The target was an acyl carrier protein from Actinomycetes.

Target sequence: MTSALEVVRQEINEQVRQRATAVLMLTSGDPEVEEPNDLGDLDSFSVVQLILSLEDYYQVSLLEDMPTFEGKTFEDLTEFVIERIDRQEAAAEANKAGTAG

Starting nanobody, numbered sequentially along the chain: EVQLAESGGGLVEPGGSLRLSCAASGRPIILMILGWGRQAPGKQRELVATIPADGNAEYVDSVKGRFTISRDNAKNTVYLQMNSLKPEDTAVYYCNAERVRLYGDPYSSWGQGTQVTVSS

Structure prediction before any mutation:
Amino acid sequence: MTSALEVVRQEINEQVRQRATAVLMLTSGDPEVEEPNDLGDLDSFSVVQLILSLEDYYQVSLLEDMPTFEGKTFEDLTEFVIERIDRQEAAAEANKAGTAG
Amino acid sequence: EVQLAESGGGLVEPGGSLRLSCAASGRPIILMILGWGRQAPGKQRELVATIPADGNAEYVDSVKGRFTISRDNAKNTVYLQMNSLKPEDTAVYYCNAERVRLYGDPYSSWGQGTQVTVSS
């Protein structure tokens, strides 16, 4: 059965894949592009556009940490997004506790 | 951590309808499991409806077909549409949000509740 964490992973992976396809449609000028297989099917500009789209959707900072990202698959990017969301939430909790104290 | 504020409760006749709203603040709800629980006088609080991030809502048998949970991630809000209300639906209704995390501890938040009374 699907766990709660796996549900989140699947939702983020679906968003990554859909947005990657949308960015490719826009940057290629071809509305009938096939879904890319991985990030290697996107040029550098398209990858930046994908990251910015995810930042807006999840209200998370991703681009400044992209130099540390070494993955190639949409699954790799999914895990990166999960990590950044979780860690930024934890940082916000620490700042709130520090401000209140 | 997410703060939850319920509204929409009130007094309604049997067979009537109410729509409860739950406004979330502090965190986006987009990755959370959202729910509604209720606590009737003299009883334990029970979850009656949940809706995970993928939108596949689940209900307890006693409300299935009558209650509909929905979420609006853009508005950071969750709703409970309650139709065909019965006196046994009388309770304080609480909004619930559960966040499971790969990096960090899970957490659960409950609102302060809104009273629903179904009476002639």
């Amino acid at each position: 059965m699907t766990s709660a964490l796996e549900v989140v992973r699947q939702e983020i992976n679906e968003q990554v894949r859909q947005r990657a396809t949308a960015v490719l449609m826009l940057t290629s000028g071809d509305p009938e592009v096939e879904e890319p297989n991985d990030l290697g099917d996107l040029d550098s500009f398209s990858v930046v556009q994908l990251i910015l789209s995810l930042e807006d959707y999840y209200q998370v900072s991703l681009l400044e940490d992209m130099p540390t990202f070494e993955g190639k698959t949409f699954e790799d990017l999914t895990e990166f997004v999960i990590e950044r969301i979780d860690r930024q939430e934890a940082a916000a909790e620490a700042n709130k506790a520090g401000t209140a104290g | 951590e997410v703060q939850l504020a319920e509204s929409g409760g009130g007094l309604v006749e049997p067979g009537g309808s109410l729509r409860l709203s739950c406004a979330a603040s502090g965190r986006p709800i987009i990755l959370m499991i959202l729910g509604w629980g209720r606590q009737a006088p003299g009883k334990q609080r029970e979850l009656v409806a949940t809706i995970p991030a993928d939108g596949n809502a689940e209900y307890v048998d006693s409300v299935k077909g009558r209650f509909t949970i929905s979420r609006d991630n853009a508005k950071n809000t969750v709703y409970l549409q309650m139709n065909s209300l019965k006196p046994e639906d009388t309770a304080v209704y609480y909004c619930n949000a559960e966040r499971v995390r790969l990096y960090g501890d899970p957490y659960s938040s409950w609102g302060q509740g809104t009273q629903v009374t179904v009476s002639s």

All structures and effects on binding described here are a model's predictions, presumably reasonable, and none was measured.

## Variant 1: L102K

Leu102, in the binder's CDR3, lay against target Ile82 and made a backbone hydrogen bond to Asp86. With lysine in its place, predicted affinity rose, and the variant became the working design. Lys102 kept the hydrogen bond and formed a salt bridge with target Glu79, while binder Tyr103 picked up the contact with Ile82. The interface probably benefited from adding a charge pair without leaving that hydrophobic residue uncovered.

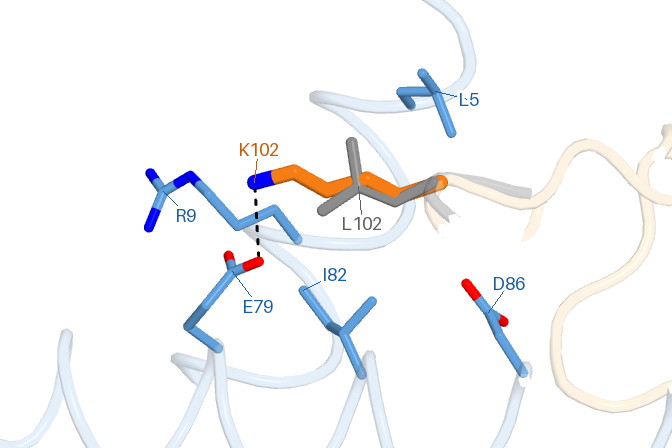
L102K beside target Glu79, Ile82 and Asp86, with the old side chain in gray, the new one in orange and target residues in blue. Only one of the repeated predictions is pictured each time, with dashes for its possible hydrogen bonds; the discussion ignores those that don't recur across predictions.

## Variant 2: D54I

Asp54 in CDR2 rested against target Val7. The calculation disfavored isoleucine here, so the mutation was dropped. Ile54 touched both Val7 and Glu11, but more contact need not be better: a branched hydrocarbon may have shielded the glutamate from water while offering no hydrogen bond in return.

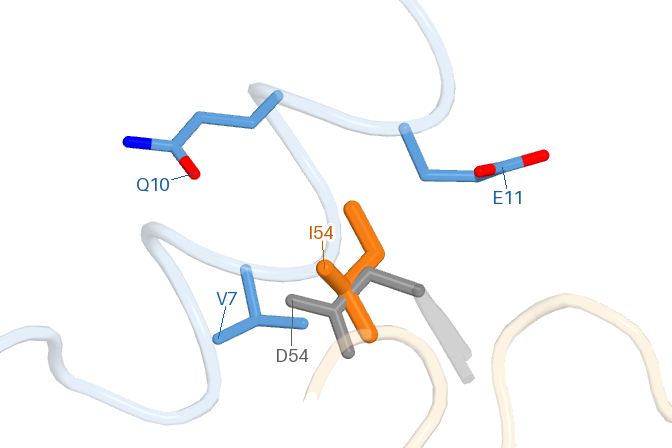
D54I with target Val7, Gln10 and Glu11.

## Variant 3: D54M

The same aspartate, next to target Val7, was changed to methionine. Predicted affinity stayed about level, and Asp54 was retained. Met54 lay against target Gln10 instead of Val7, apparently trading one modest contact for another.

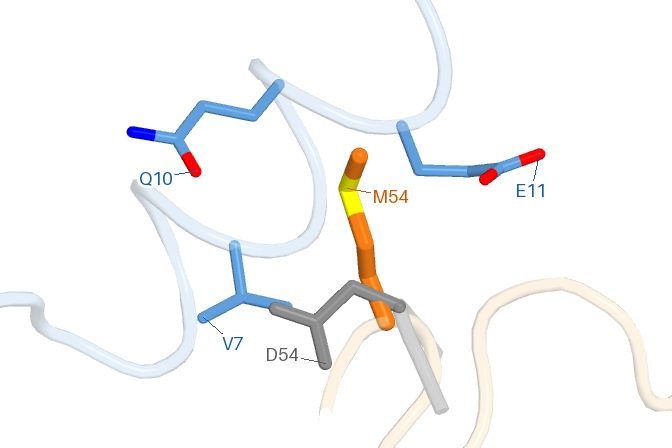
D54M near target Val7, Gln10 and Glu11.

## Variant 4: V100T

Val100 in CDR3 sat against Ala4 and Leu5, in a helix near the target's N-terminus. Substituting threonine caused a large fall in predicted affinity, and valine stayed. Thr100 touched the same residues, although binder Tyr103 lost contact with target Ile82. Threonine has nearly the shape of valine, so the likely cost was a polar hydroxyl pressed against a nonpolar surface.

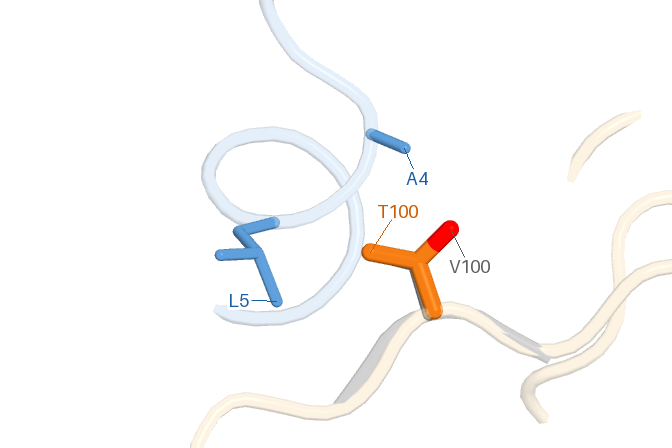
V100T against target Ala4 and Leu5.

## Variant 5: L31Q

Leu31 in CDR1 occupied a hydrophobic patch formed by target Val8, Ile12, Tyr58 and Ile85. Glutamine was disfavored by the calculation and was not kept. Gln31 reached the aliphatic residues but no longer Tyr58. Its amide was probably a poor match for surroundings with so little capacity for hydrogen bonding.

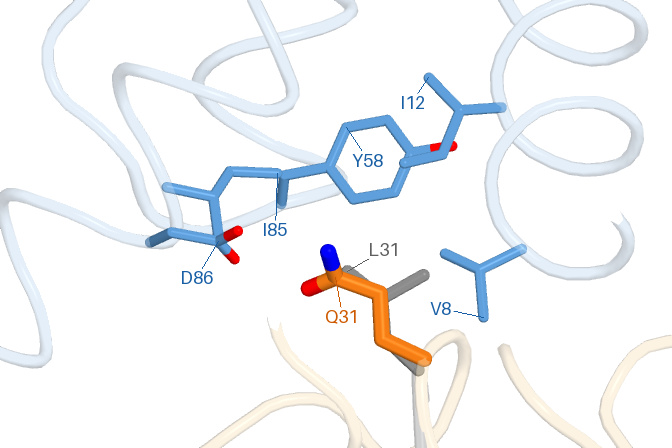
L31Q among target Val8, Ile12, Tyr58, Ile85 and Asp86.

## Variant 6: L31I

Isoleucine was next tried in place of Leu31, against the same patch of target Val8, Ile12, Tyr58 and Ile85. The calculation had no clear preference, and leucine remained. Ile31 kept the aliphatic contacts, while both it and binder Ile30 lost touch with Tyr58. Since glutamine had also lost Tyr58, its penalty more likely came from polarity than from that missing contact.

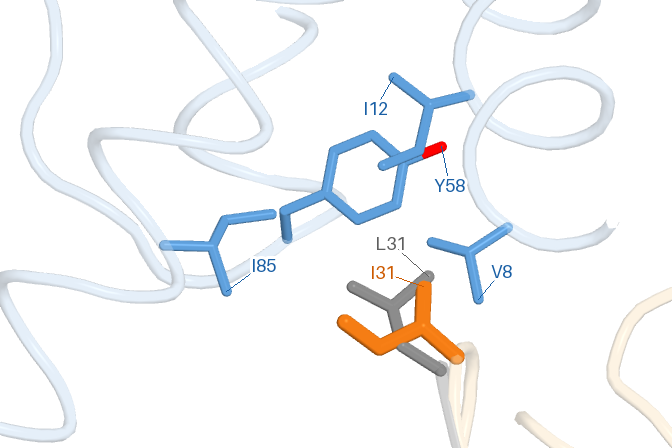
L31I with target Val8, Ile12, Tyr58 and Ile85.

## Variant 7: V100G

Glycine replaced Val100, the CDR3 residue covering target Ala4 and Leu5. Predicted affinity fell steeply, and the variant was discarded. The model could not place this nanobody on the target reliably, so its contacts could not be read. Glycine removes the side chain and loosens the backbone; together with the threonine result, this suggested a need for nonpolar bulk here.

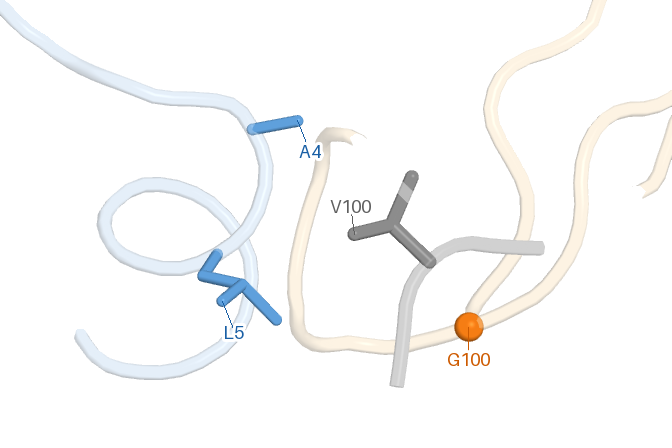
V100G laid onto the earlier design's pose, beside target Ala4 and Leu5.

## Variant 8: I33V

Ile33 in CDR1 only grazed target Ala4. Shortening it to valine left predicted affinity essentially unchanged, and the working design kept isoleucine. Val33 made no persistent contact with the target, which suggested that the original touch had contributed little.

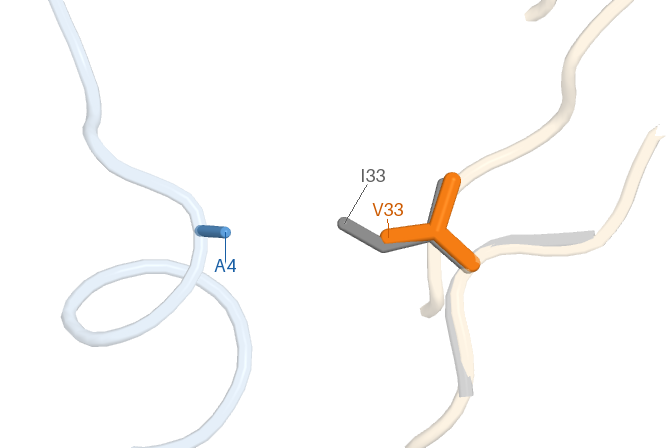
I33V near target Ala4.

## Variant 9: A53I

Ala53 in CDR2 was just within reach of target Val7 and Glu11. The calculation favored isoleucine, and A53I joined L102K in the working design. Ile53 settled against both residues, probably filling space that alanine had left empty. Binder Asp54 lost its contact with Val7, while binder Arg27 gained hydrogen bonds to the backbone of target Tyr58 and Gln59, so part of the benefit may have arisen away from the mutation.

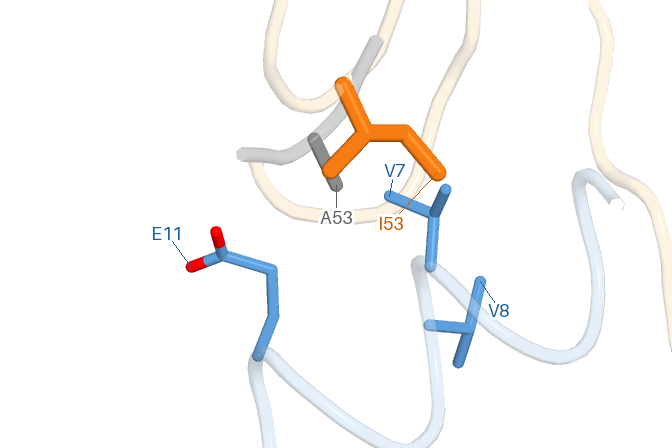
A53I with target Val7, Val8 and Glu11.

## Variant 10: Y103M

Tyr103 in CDR3 stretched across target Ile82, Glu83, Asp86 and Arg87, and made a backbone hydrogen bond to Asp86. On mutation to methionine, predicted affinity fell sharply, so tyrosine was kept. Met103 preserved these contacts except Ile82, which binder Lys102 now touched. Elsewhere, binder Arg27 lost its hydrogen bonds to the target backbone. A broad, rigid ring seemed to suit this helical surface better than a slender, flexible chain.

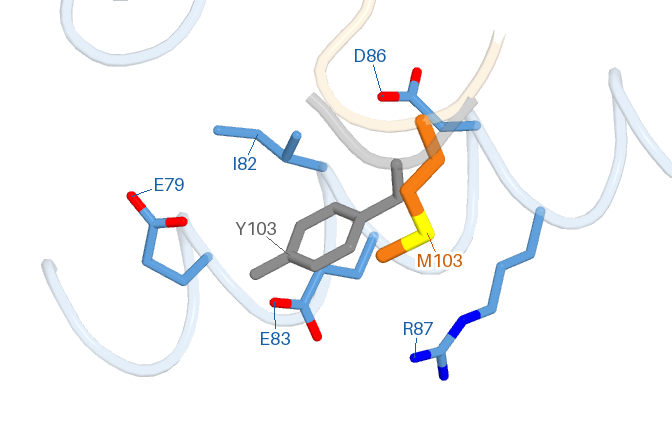
Y103M alongside target Glu79, Ile82, Glu83, Asp86 and Arg87.

## Variant 11: Y107R

In the working design, Tyr107 of CDR3 made only glancing contact with target Glu89 and Glu93. Arginine was strongly disfavored by the calculation and was rejected. Arg107 did form a salt bridge with Glu93, but binder Arg27 lost its hydrogen bonds to the target backbone and binder Leu31 parted from target Ile85. The tyrosine may have supported the binding arrangement in a way that an extra charge pair could not replace.

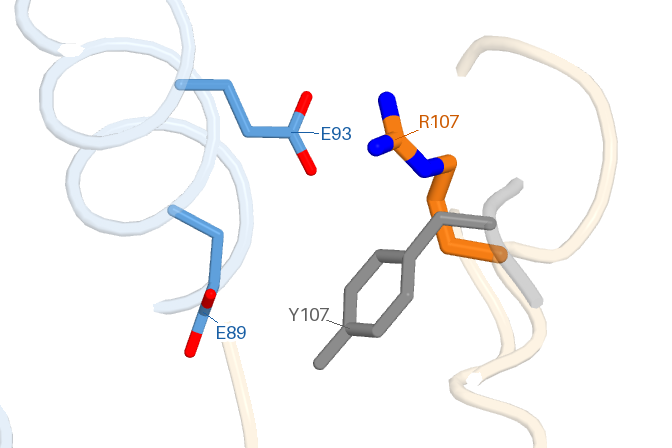
Y107R near target Glu89 and Glu93.

## Variant 12: D54Q

With Ile53 in place, binder Asp54 lay close to the like charge of target Glu11. Changing it to glutamine raised predicted affinity, and the mutation was carried forward. Gln54 lay against target Val7 and Glu11 and formed hydrogen bonds to Glu11 and Glu14. Isoleucine and methionine had also removed the negative charge without benefit, though before A53I was present. The gain therefore probably owed something to the amide's hydrogen bonds as well as to relief of repulsion.

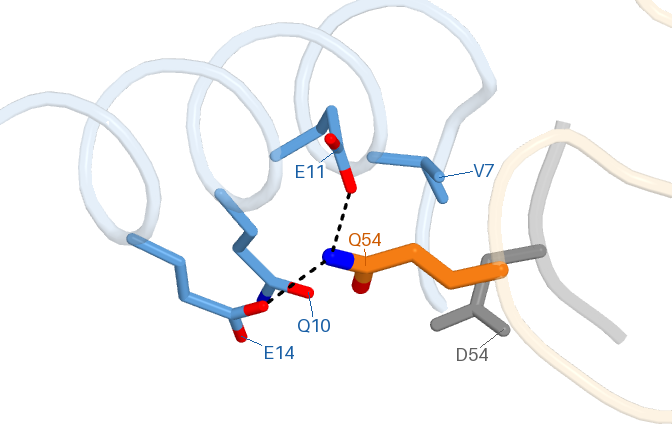
D54Q with target Val7, Gln10, Glu11 and Glu14.

## Variant 13: I53T

Binder Ile53, in contact with target Val7 and Glu11, was mutated to threonine. Predicted affinity fell, and isoleucine stayed. Thr53 merely brushed target Val7 and Val8, while binder Leu31 lost contact with Val8 and binder Gln54 with Val7. Like alanine, threonine seemed too small to fill this space, and its polarity may have added to the cost.

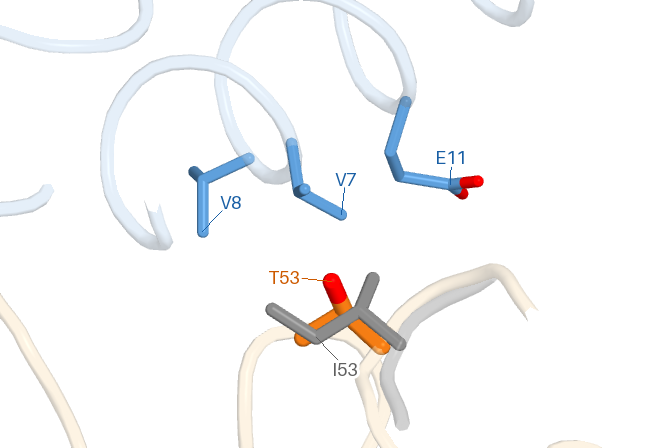
I53T beside target Val7, Val8 and Glu11.

## Variant 14: R99G

Arg99 in CDR3 formed salt bridges with target Asp86 and Glu89. The calculation heavily disfavored glycine, leaving the working design as it was. Gly99 had no lasting contact with the target, and the hydrogen bonds from binder Arg27 to the target backbone disappeared. Binder Glu1 and Tyr107 gained hydrogen bonds to Glu89, but these apparently could not make up for the lost charge pairing and a more flexible loop.

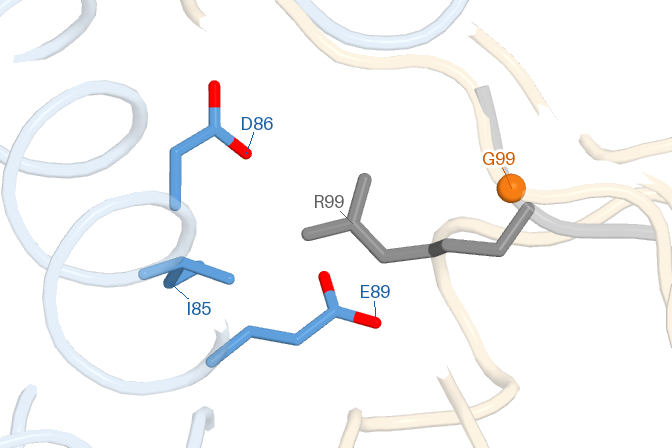
R99G with target Ile85, Asp86 and Glu89.

## Variant 15: K102L

Binder Lys102, which paired with target Glu79 and made a backbone hydrogen bond to Asp86, was returned to leucine. The reversion lowered predicted affinity and was not adopted. Leu102 kept the hydrogen bond and again touched target Ile82, but the salt bridge was gone, as was the contact between binder Tyr103 and Ile82. The preference for lysine thus held after the CDR2 mutations, plausibly for the same reasons.

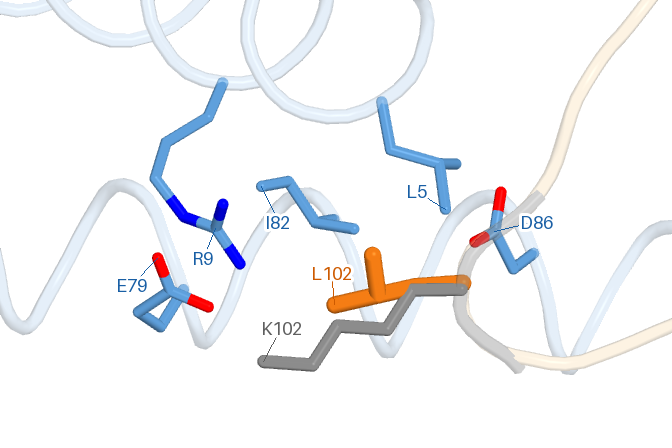
K102L among target Leu5, Arg9, Glu79, Ile82 and Asp86.

## Variant 16: I30R

Ile30 in CDR1 leaned against target Tyr57. Arginine brought a large fall in predicted affinity and was set aside. No dependable model of the complex emerged, so the cause was uncertain. A long, charged side chain may have been hard to accommodate beside the aromatic ring, even on an acidic target.

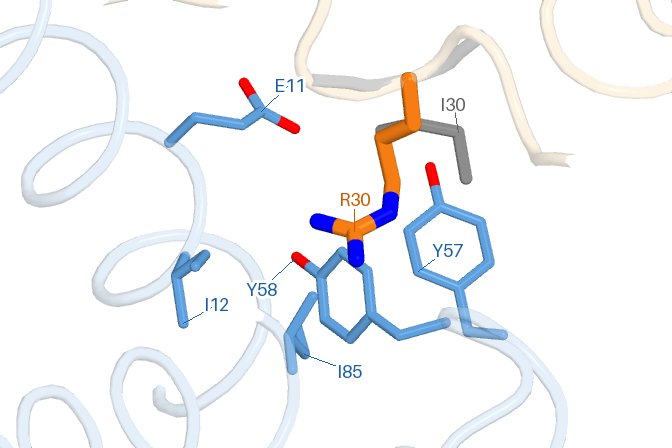
I30R laid onto the earlier design's pose, near target Glu11, Ile12, Tyr57, Tyr58 and Ile85.

## Variant 17: Y107L

Binder Tyr107, at the fringe of target Glu89 and Glu93, was changed to leucine. The calculation disfavored this by a wide margin, and tyrosine remained. Leu107 touched the glutamates just as lightly, so its own contacts did not explain the result. However, binder Arg101 lost its contact with target Asp86 and its salt bridge with Glu89, and binder Arg27 lost its hydrogen bond to target Tyr58. Both substitutions at 107 disturbed other residues, suggesting that the tyrosine helped hold the loops in position.

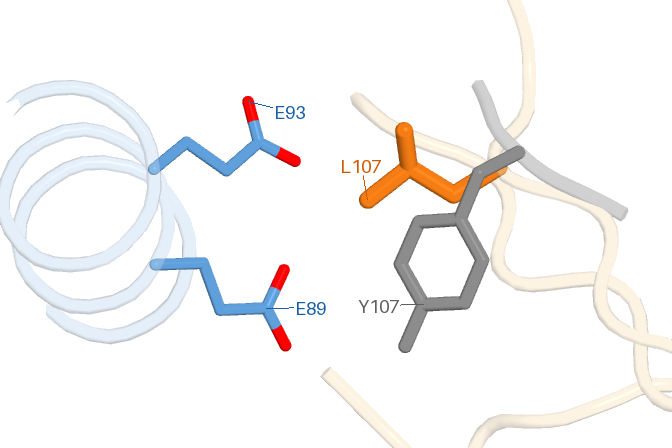
Y107L beside target Glu89 and Glu93.

## Variant 18: P28W

Pro28 in CDR1 touched Gln59, in a loop of the target. With tryptophan there, predicted affinity fell greatly, and proline was kept. The model found no trustworthy binding arrangement. The large ring may have crowded the target, or CDR1 may have needed proline's rigid backbone; this variant could not distinguish the two.

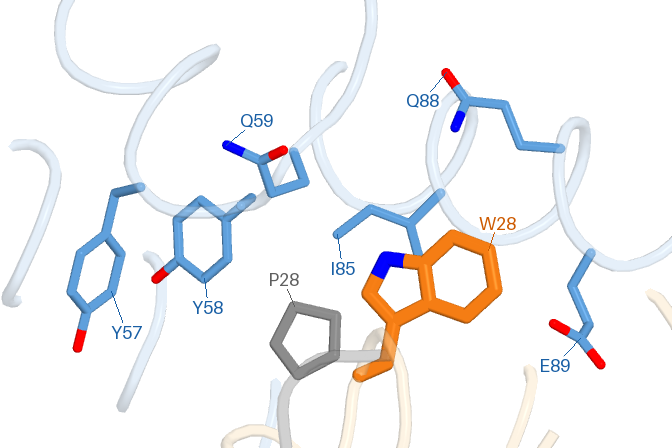
P28W near target Tyr57, Tyr58, Gln59, Ile85, Gln88 and Glu89.

## The resulting design

The best design carried A53I+D54Q+L102K. The calculation strongly favored it over the starting nanobody and modelled its interface with confidence.

Final sequence: EVQLAESGGGLVEPGGSLRLSCAASGRPIILMILGWGRQAPGKQRELVATIPIQGNAEYVDSVKGRFTISRDNAKNTVYLQMNSLKPEDTAVYYCNAERVRKYGDPYSSWGQGTQVTVSS

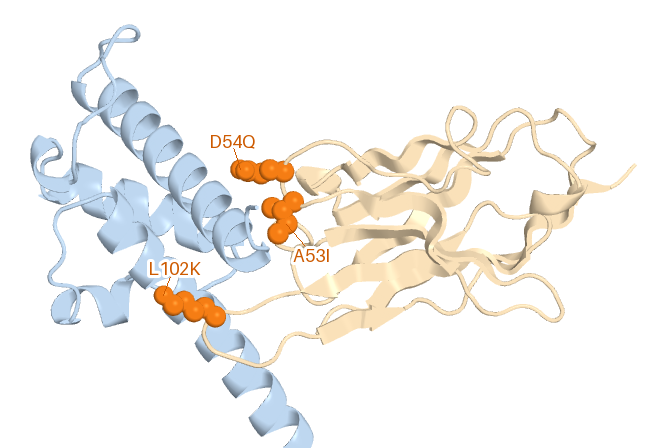
The final complex, with the target in pale blue, the binder in pale orange and side chains that differ from the start as orange spheres.

The predictions favored a binder that matched both the hydrophobic and the acidic parts of this target. Nonpolar side chains suited the former: valine at binder position 100 against target Ala4 and Leu5, leucine or isoleucine at 31 against Val8 and Ile12, and isoleucine at 30 against Tyr57. In CDR2, isoleucine at 53 covered target Val7, and glutamine at 54 supplied hydrogen bonds to Glu11 and Glu14.

Along the target's acidic helix, the favored design placed Lys102 at Glu79, Arg99 at Asp86 and Glu89, and Tyr103 across Ile82 to Arg87. Binder Arg27 and Arg101 added salt bridges, though neither was tested by mutation.

The predictions argued against polar residues at binder positions 31 and 100, small ones at 53, aspartate or isoleucine at 54, and glycine at 99 or 100. They also favored keeping Pro28 and both Tyr103 and Tyr107, despite the last one's light contact. Positive charge was no general remedy: it was favored at 99 and 102, but strongly disfavored at 30 and 107.